The starting design was a nanobody of 121 residues, set against a LuxR C-terminal-related transcriptional regulator from Gemmatimonas sp. It lay across a mostly helical, arginine-rich surface and held on mainly through CDR3. Structures here are models, and every verdict on binding is a prediction drawn from them, not a measurement.

Target sequence: MPYVFHDTSAMSRVTGNFMNPRDELSEILHRFRGLLRRSSSRRAIVHLLLEGCTRKQIALRLSRSQHTIDAHLKIIYREVGIGDRARLMLLATKLRDSGEL

Starting nanobody: EVQLVESGGGLVQPGGSLRLSCAASGSISRSNLMAWYRQAPGKGRELVAGIKSNGSTKYADSVKGRFTISRDNAKNTLYLQMNSLRPEDTAVYYCAFFYIGSVNEDDADYWGQGTLVTVSS

In silico complex, binder last:
Amino acid sequence: MPYVFHDTSAMSRVTGNFMNPRDELSEILHRFRGLLRRSSSRRAIVHLLLEGCTRKQIALRLSRSQHTIDAHLKIIYREVGIGDRARLMLLATKLRDSGEL
Amino acid sequence: EVQLVESGGGLVQPGGSLRLSCAASGSISRSNLMAWYRQAPGKGRELVAGIKSNGSTKYADSVKGRFTISRDNAKNTLYLQMNSLRPEDTAVYYCAFFYIGSVNEDDADYWGQGTLVTVSS
């Protein structure tokens, strides 16, 4: 499910760009692709999330601190504009299914 | 997106100095770490110096006391002052932008195309 503004809210018009859900998802996917393309660590983290690994397991598998894993995830949330892991997993699944991950 | 463009490389005699600049097309304030790496012919890329957003710095042992990294967030520019240059400093120097505060090059988000420094013996 894409990031949601209230459909008819006047506050939505004041605070931002109005886009239909398909265009918003396309921009979110574009930003996500970019973050994964630019960092091999972030690609590896996302691959392991799709395999069902916890953040702690990912840290062990990659020989990195859990703090580093959490920092990468925080950057994904911030730069992509998503708020939760369910949306992250949906985006990652879309990229995997399209052969882009 | 951020584009990074290095400049200031060139040919210099041993003992000379150069100042490298890395201009960013976007704000570097979103970066927690910026760094210089270098790659000599036939060798892997290595960290030279890094500077975190809080101002703390890190240097490769081979350049400590000779090189100084600095950043100017208002000008979106990273600098490397290189003094007492030696032939072994000959390399292509790359600017790197990291969203996170890790010097692992696998964590970098943007790289410049590099600027060549040649120290002739």

Numbering runs sequentially along each chain, without an antibody scheme. In CDR3, Y99 and I100 covered a nonpolar patch around the target's I75, while D107 and D109 paired with the target's R64 and R42. R30 in CDR1 and E1 in the framework added further salt bridges. Below, mutated residues always belong to the binder, and the partners they touch to the target.

The first mutant was S31D/N104H/D107E. S31 in CDR1 had no steady partner. In CDR3, N104 leaned on the target's R64, and D107 paired with that arginine and hydrogen-bonded to S41 and H72. With these changes, binding was expected to fall far below the starting design's. No reliable pose emerged. Glutamate keeps aspartate's charge but reaches farther, which may have upset that network in this setting.

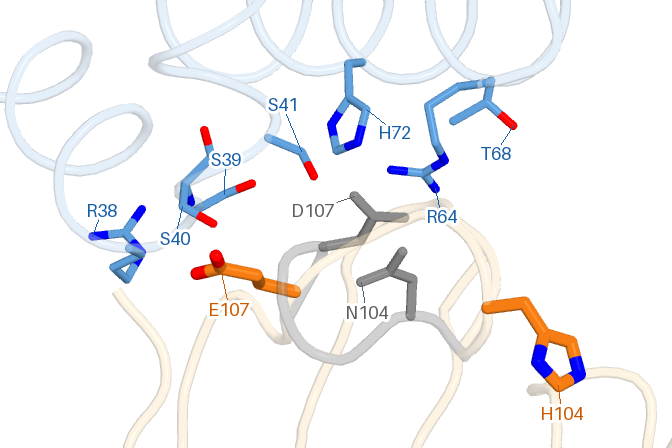
D107E and N104H laid onto the earlier pose near target S41, R64 and H72, with old side chains gray, new ones orange and target residues blue. Here and below, any dashes link polar atoms that lie close in one sampled model; the discussion ignores those that don't recur across predictions.

Y99L/N104F/A108P changed CDR3 alone. Y99 rested against the target's L35, I75 and E79, N104 met R64, and A108 grazed R38 and S39. The prediction, in summary, was a large setback. The mutant could not be placed with confidence. Leucine offers less surface than tyrosine, and proline restricts the backbone, so either could have disturbed the loop's fit.

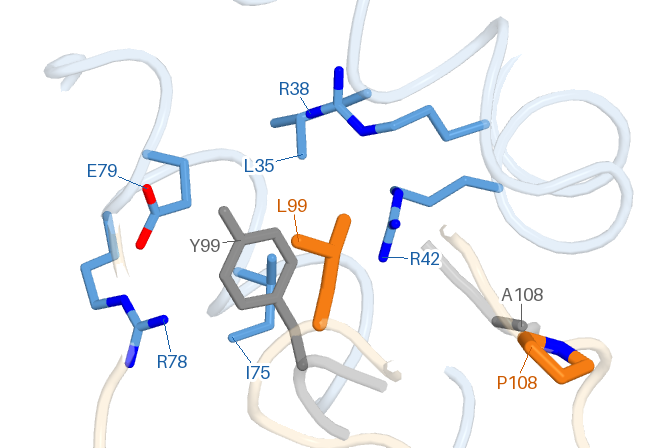
Y99L and A108P laid onto the earlier pose, near target L35, R38 and I75.

R30Y/Y99F/D106E involved R30, which paired with the target's E79 and made a backbone hydrogen bond to R78, despite their like charges. It also altered Y99 on the nonpolar patch, and D106, which had backbone hydrogen bonds with S39 and S41. In this binder, the set sharply reduced predicted binding. Its position was uncertain. Two of the changes were conservative, so the forfeited R30 salt bridge is one suspect, though an untested one.

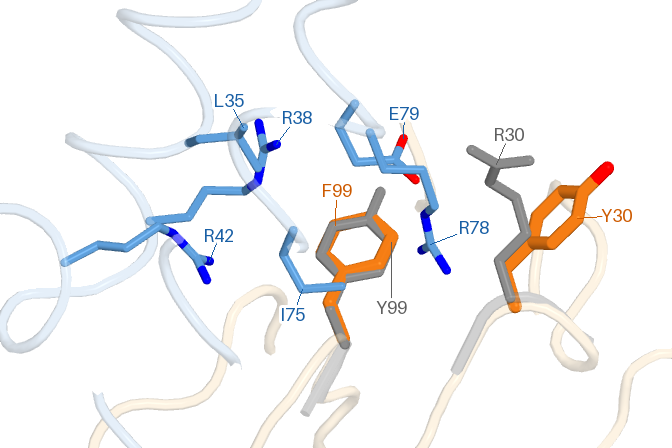
Y99F and R30Y laid onto the earlier pose, beside target I75, R78 and E79.

R30N/S102A/D109R replaced R30 and two CDR3 residues: S102, hydrogen-bonded to the target's R64, and D109, salt-bridged to R42. Adding these mutations was expected to make binding much weaker. No dependable arrangement was found. Arginine at 109 would face another arginine, plausibly turning attraction into repulsion.

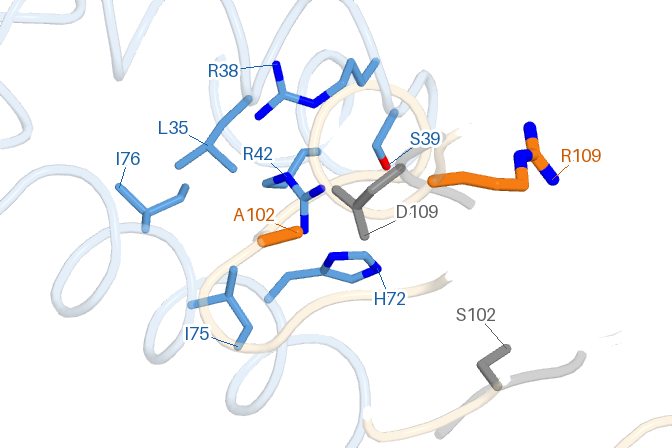
D109R and S102A laid onto the earlier pose, with target R38, R42 and H72.

S102W/D109Y/Y110W altered the same partners of the target's R64 and R42, plus CDR3's Y110, which lay along R38 and hydrogen-bonded to it. The substitutions greatly reduced modelled affinity, and the binding mode was left unresolved. Aromatic rings can stack on arginine, but these may have been too bulky, and none replaced the lost negative charge.

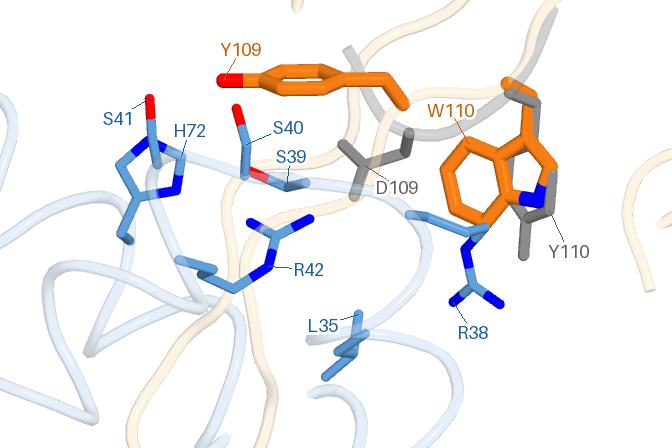
D109Y and Y110W laid onto the earlier pose, near target R38 and R42.

R30D/S102Y/D106S changed the residues that met the target's R78 and E79, R64, and S39 and S41, respectively. With this mutant, binding was expected to drop far below the running best, still the starting design. It had no trustworthy pose. Aspartate at 30 might suit R78 but would oppose E79, so that mixed pair of charges may offer no easy gain from a reversal.

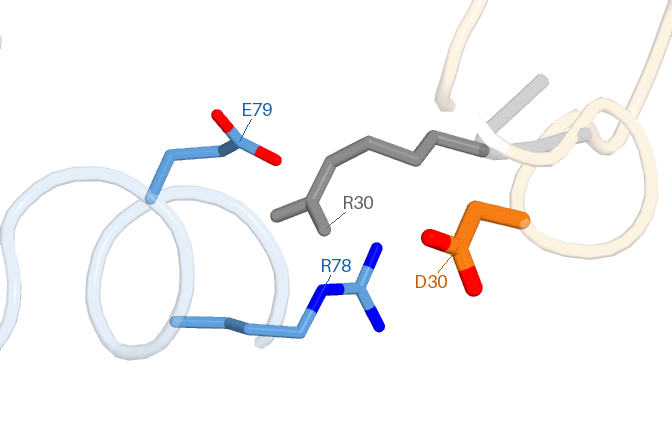
R30D beside target R78 and E79.

Y99L/I100A/N104F took in Y99, its neighbor I100, which nestled against the target's A71, H72 and I75, and N104 at R64. The computed verdict was a clear setback. L99 reached only I75, losing L35 and E79. A100 kept H72 and I75 but lost A71, and F104 found no steady partner. The smaller side chains probably left the patch underfilled, and nothing at 104 compensated.

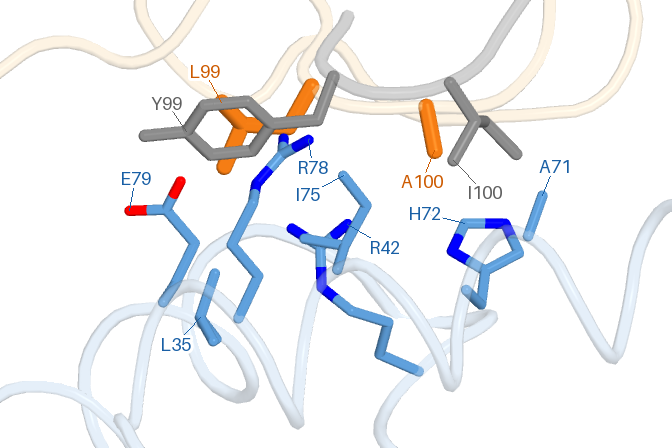
Y99L and I100A against target L35, A71, H72, I75 and E79.

R30G/Y99H/I100F changed the binder's cover of the target helix running from A71 to E79, where R30 supplied a salt bridge and Y99 and I100 the close packing. In this binder, the combination cut predicted binding heavily. The model settled on no convincing placement. Histidine is smaller and more polar than tyrosine, and phenylalanine larger than isoleucine, so the pair may have matched the helix poorly.

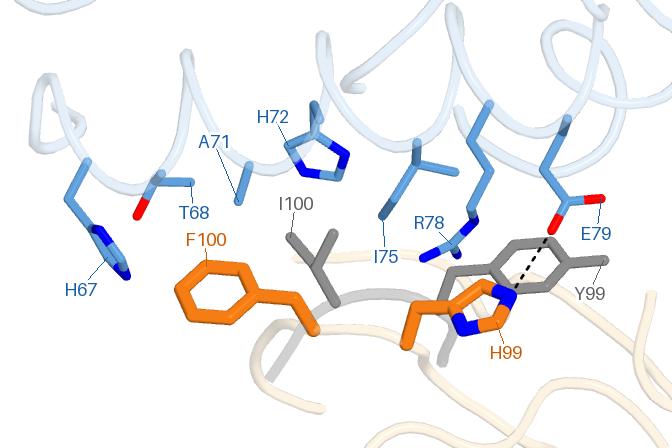
Y99H and I100F near target A71, H72, I75 and E79.

Y99G/N104E/Y110F altered Y99 on the target's I75, N104 at R64 and Y110 at R38. Adding them was predicted to make binding far weaker, and the pose became doubtful. Glycine removes the ring altogether and phenylalanine lacks a hydroxyl for hydrogen bonding. Any attraction between E104 and R64 apparently could not make up the difference.

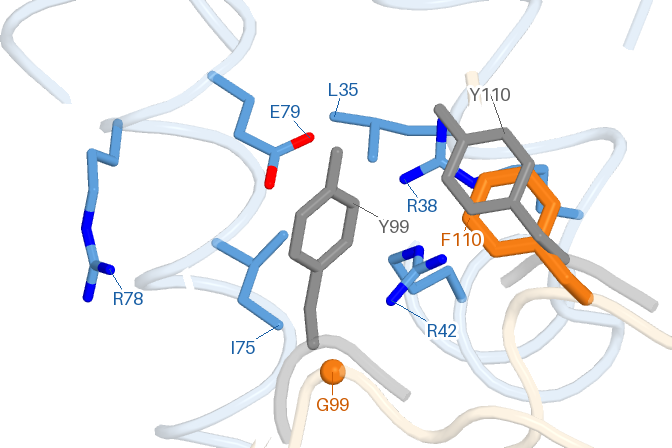
Y99G and Y110F with target L35, R38 and I75.

N104Q/D107T/D109K replaced N104 and the two aspartates paired with the target's R64 and R42. These substitutions lowered predicted affinity by a wide margin. No firm docking resulted. Removing two negative charges and adding a positive one probably suited this basic surface badly.

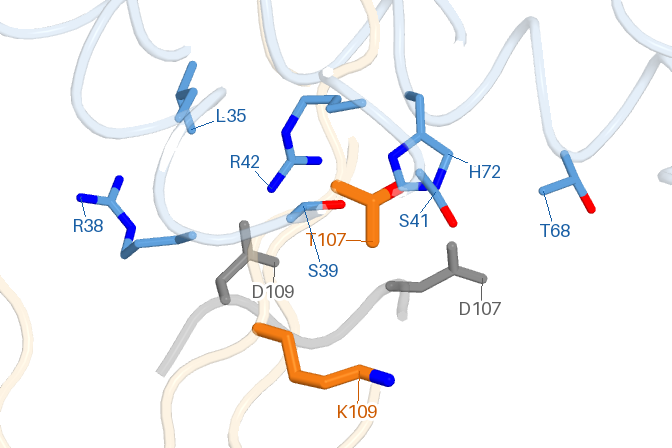
D107T and D109K laid onto the earlier pose, near target S41, R42 and H72.

S31D/L33A/N104H combined two CDR1 positions that lacked steady target contacts with N104, which leaned on R64. With this mutant, binding was expected to rise above the running best. H104 still lay against R64, perhaps helped by its flat ring, while D31 and A33 had no steady partners. E1 lost its salt bridge to R38, and R30 lost both its hydrogen bond to R78 and its unfavorable closeness to that charge. These contacts do not clearly explain the gain. The first mutant shared S31D and N104H, so including L33A, keeping D107, or both made the difference. All three mutations were carried forward.

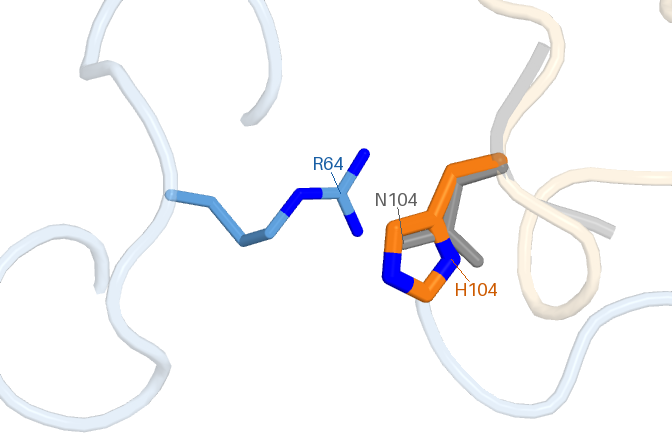
N104H next to target R64.

On that new background came F98A/S102T/D107E. F98 in CDR3 had no steady partner, S102 now only brushed the target's R64, and D107 retained its links to S41, R64 and H72. The forecast amounted to a large setback. The mutant had no well-defined placement. Threonine branches close to the backbone and might have strained the loop, but its effect was not separated from the others.

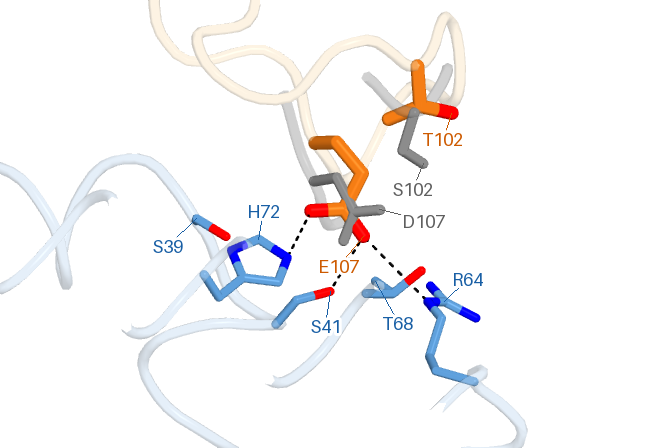
D107E and S102T near target S41, R64 and H72.

F98A/D107E/A108W repeated the changes at F98, which lacked a partner, and at D107, tied to the target's S41, R64 and H72. It also replaced A108, which grazed R38 and S39. In this binder, the set boosted predicted binding. The pose shifted. E107 left the old partners to lie against S39 and S40, hydrogen-bonding to the side chain and backbone of S40, while D106 lost its bonds to those serines. The binder's S27 gained hydrogen bonds to R78 and E79, and E1 gained one to E79.

A98 still had no steady partner and W108 only skimmed R38, so any benefit from them was probably indirect, through loop shape. Compared with the preceding mutant, this one had W108 and kept S102, and either might have let the glutamate fit. It became the running best, carrying all three mutations forward.

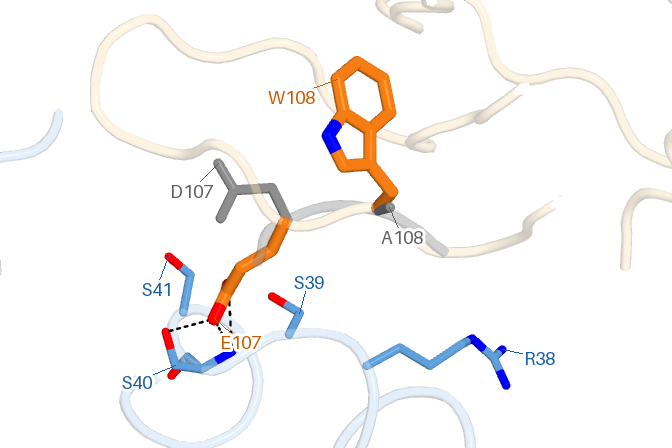
D107E and A108W near target R38, S39, S40 and S41, with the old binder laid onto the new pose.

Next was Y99R/H104A/D109S. Y99 still covered the target's L35 and I75 and now also hydrogen-bonded to E79. H104 rested on R64, and D109 formed salt bridges with R38 and R42. Adding these mutations was expected to weaken binding greatly. No credible pose remained. Arginine at 99 might pair with E79, but the mutant probably surrendered too much ring packing and charge complementarity.

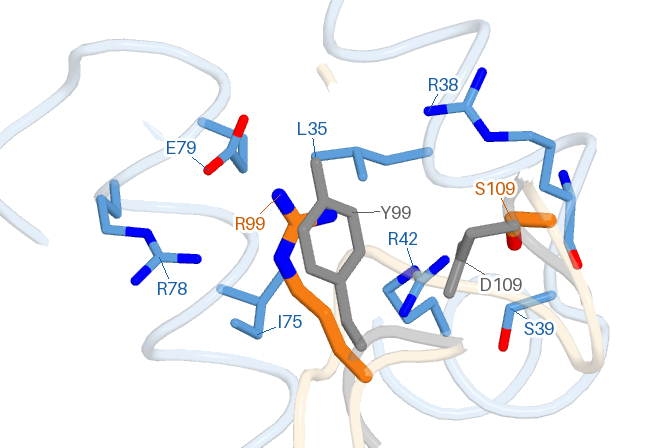
Y99R and D109S laid onto the earlier pose, near target R38, R42, I75 and E79.

A33L/H104N/E107D restored three starting residues. A33 had no steady partner, H104 met the target's R64, and E107 held S39 and S40. The substitutions markedly reduced computed affinity. L33 and N104 made no steady contacts, while D107 kept the hydrogen bonds to S40 but fitted snugly only against S39. Elsewhere the binder lost the bond from S27 to R78, one that D31 had made to H67, and the salt bridge from D109 to R38. Such scattered losses suggest that the replaced residues had together helped seat the whole binder.

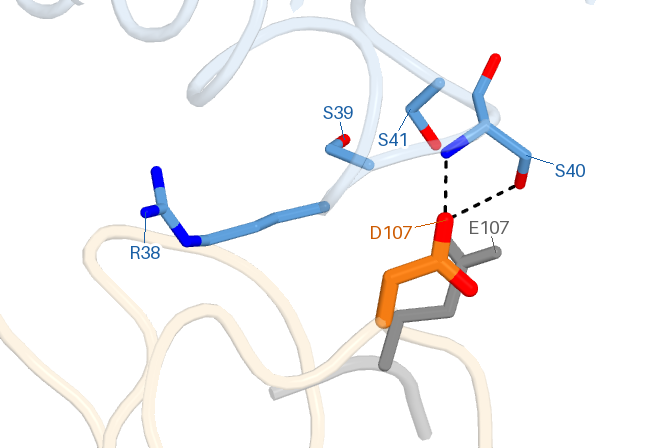
E107D beside target S39 and S40.

S27R/Y99R/E105S changed S27 in CDR1, bonded to the target's R78 and E79, along with Y99 on the nonpolar patch and E105 in CDR3, bonded to S41. With this mutant, binding was expected to sink far below the running best. Its orientation could not be established. Two new arginines and one acid fewer probably worked against it on a positively charged surface.

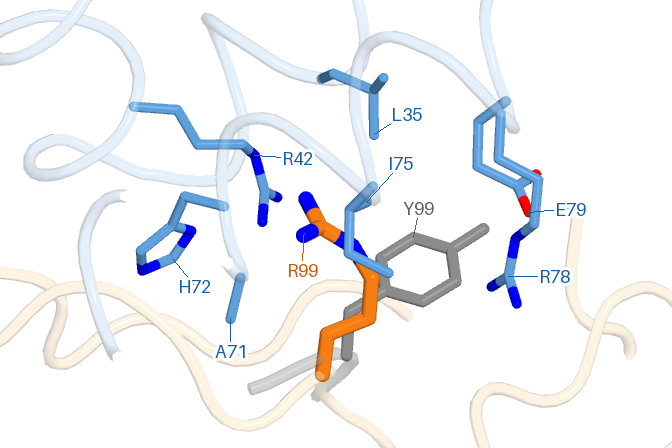
Y99R laid onto the earlier pose, among target L35, I75, R78 and E79.

S29K/Y99I/E105I replaced S29 in CDR1, which lightly touched the target's I75 and R78, together with Y99 at I75 and E79, and E105 at S41. The predicted result was a large setback, again without a secure pose. Lysine would bring positive charge near R78, and isoleucine side chains cannot hydrogen-bond to E79 or S41, so each change may have cost something.

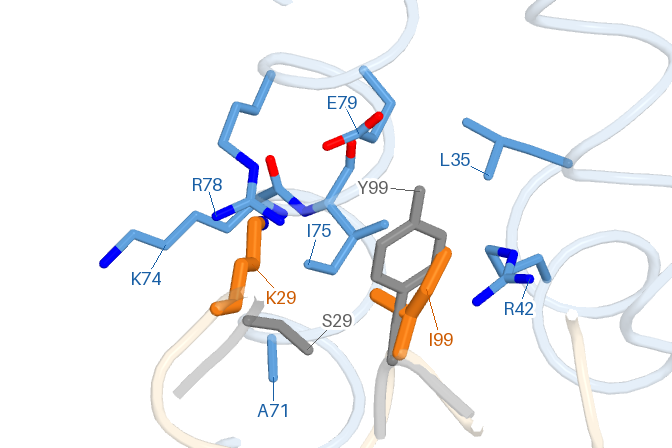
Y99I and S29K laid onto the earlier pose, near target I75, R78 and E79.

The best design overall was therefore S31D/L33A/F98A/N104H/D107E/A108W. It was predicted to bind far better than the start, with moderate confidence in its modelled interface.

Final nanobody: EVQLVESGGGLVQPGGSLRLSCAASGSISRDNAMAWYRQAPGKGRELVAGIKSNGSTKYADSVKGRFTISRDNAKNTLYLQMNSLRPEDTAVYYCAFAYIGSVHEDEWDYWGQGTLVTVSS

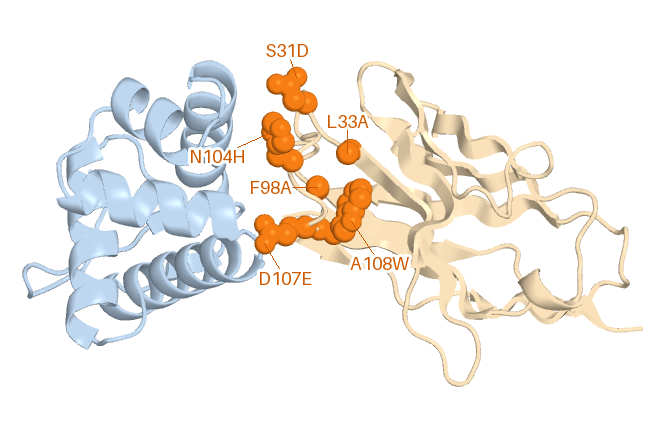
The final complex, with the target pale blue, the binder pale orange and side chains that differ from the start as orange spheres.

Mutations always came in groups, so the preferences at single positions are inferences. The predictions favored tyrosine at binder position 99, spanning the target's L35 and I75 and hydrogen-bonding to E79, with isoleucine at 100 filling the space by A71, H72 and I75. They also favored aspartate at 109 for the target's R38 and R42, and tyrosine at 110 alongside R38. Every mutant that replaced any of these four fared worse.

Around that core, the predictions favored histidine at 104 against the target's R64 and glutamates at 105 and 107 for its S41 and S40, although E107 appeared in a gain only alongside A33, A98 and W108, with S102 retained. In CDR1, serine at 27 served the target's R78 and E79, and aspartate at 31 reached H67. The changes to avoid, on these predictions, were adding positive charge near the target's arginines, stripping acids from CDR3, replacing S102, and shrinking or reshaping the pair of side chains over the target's I75.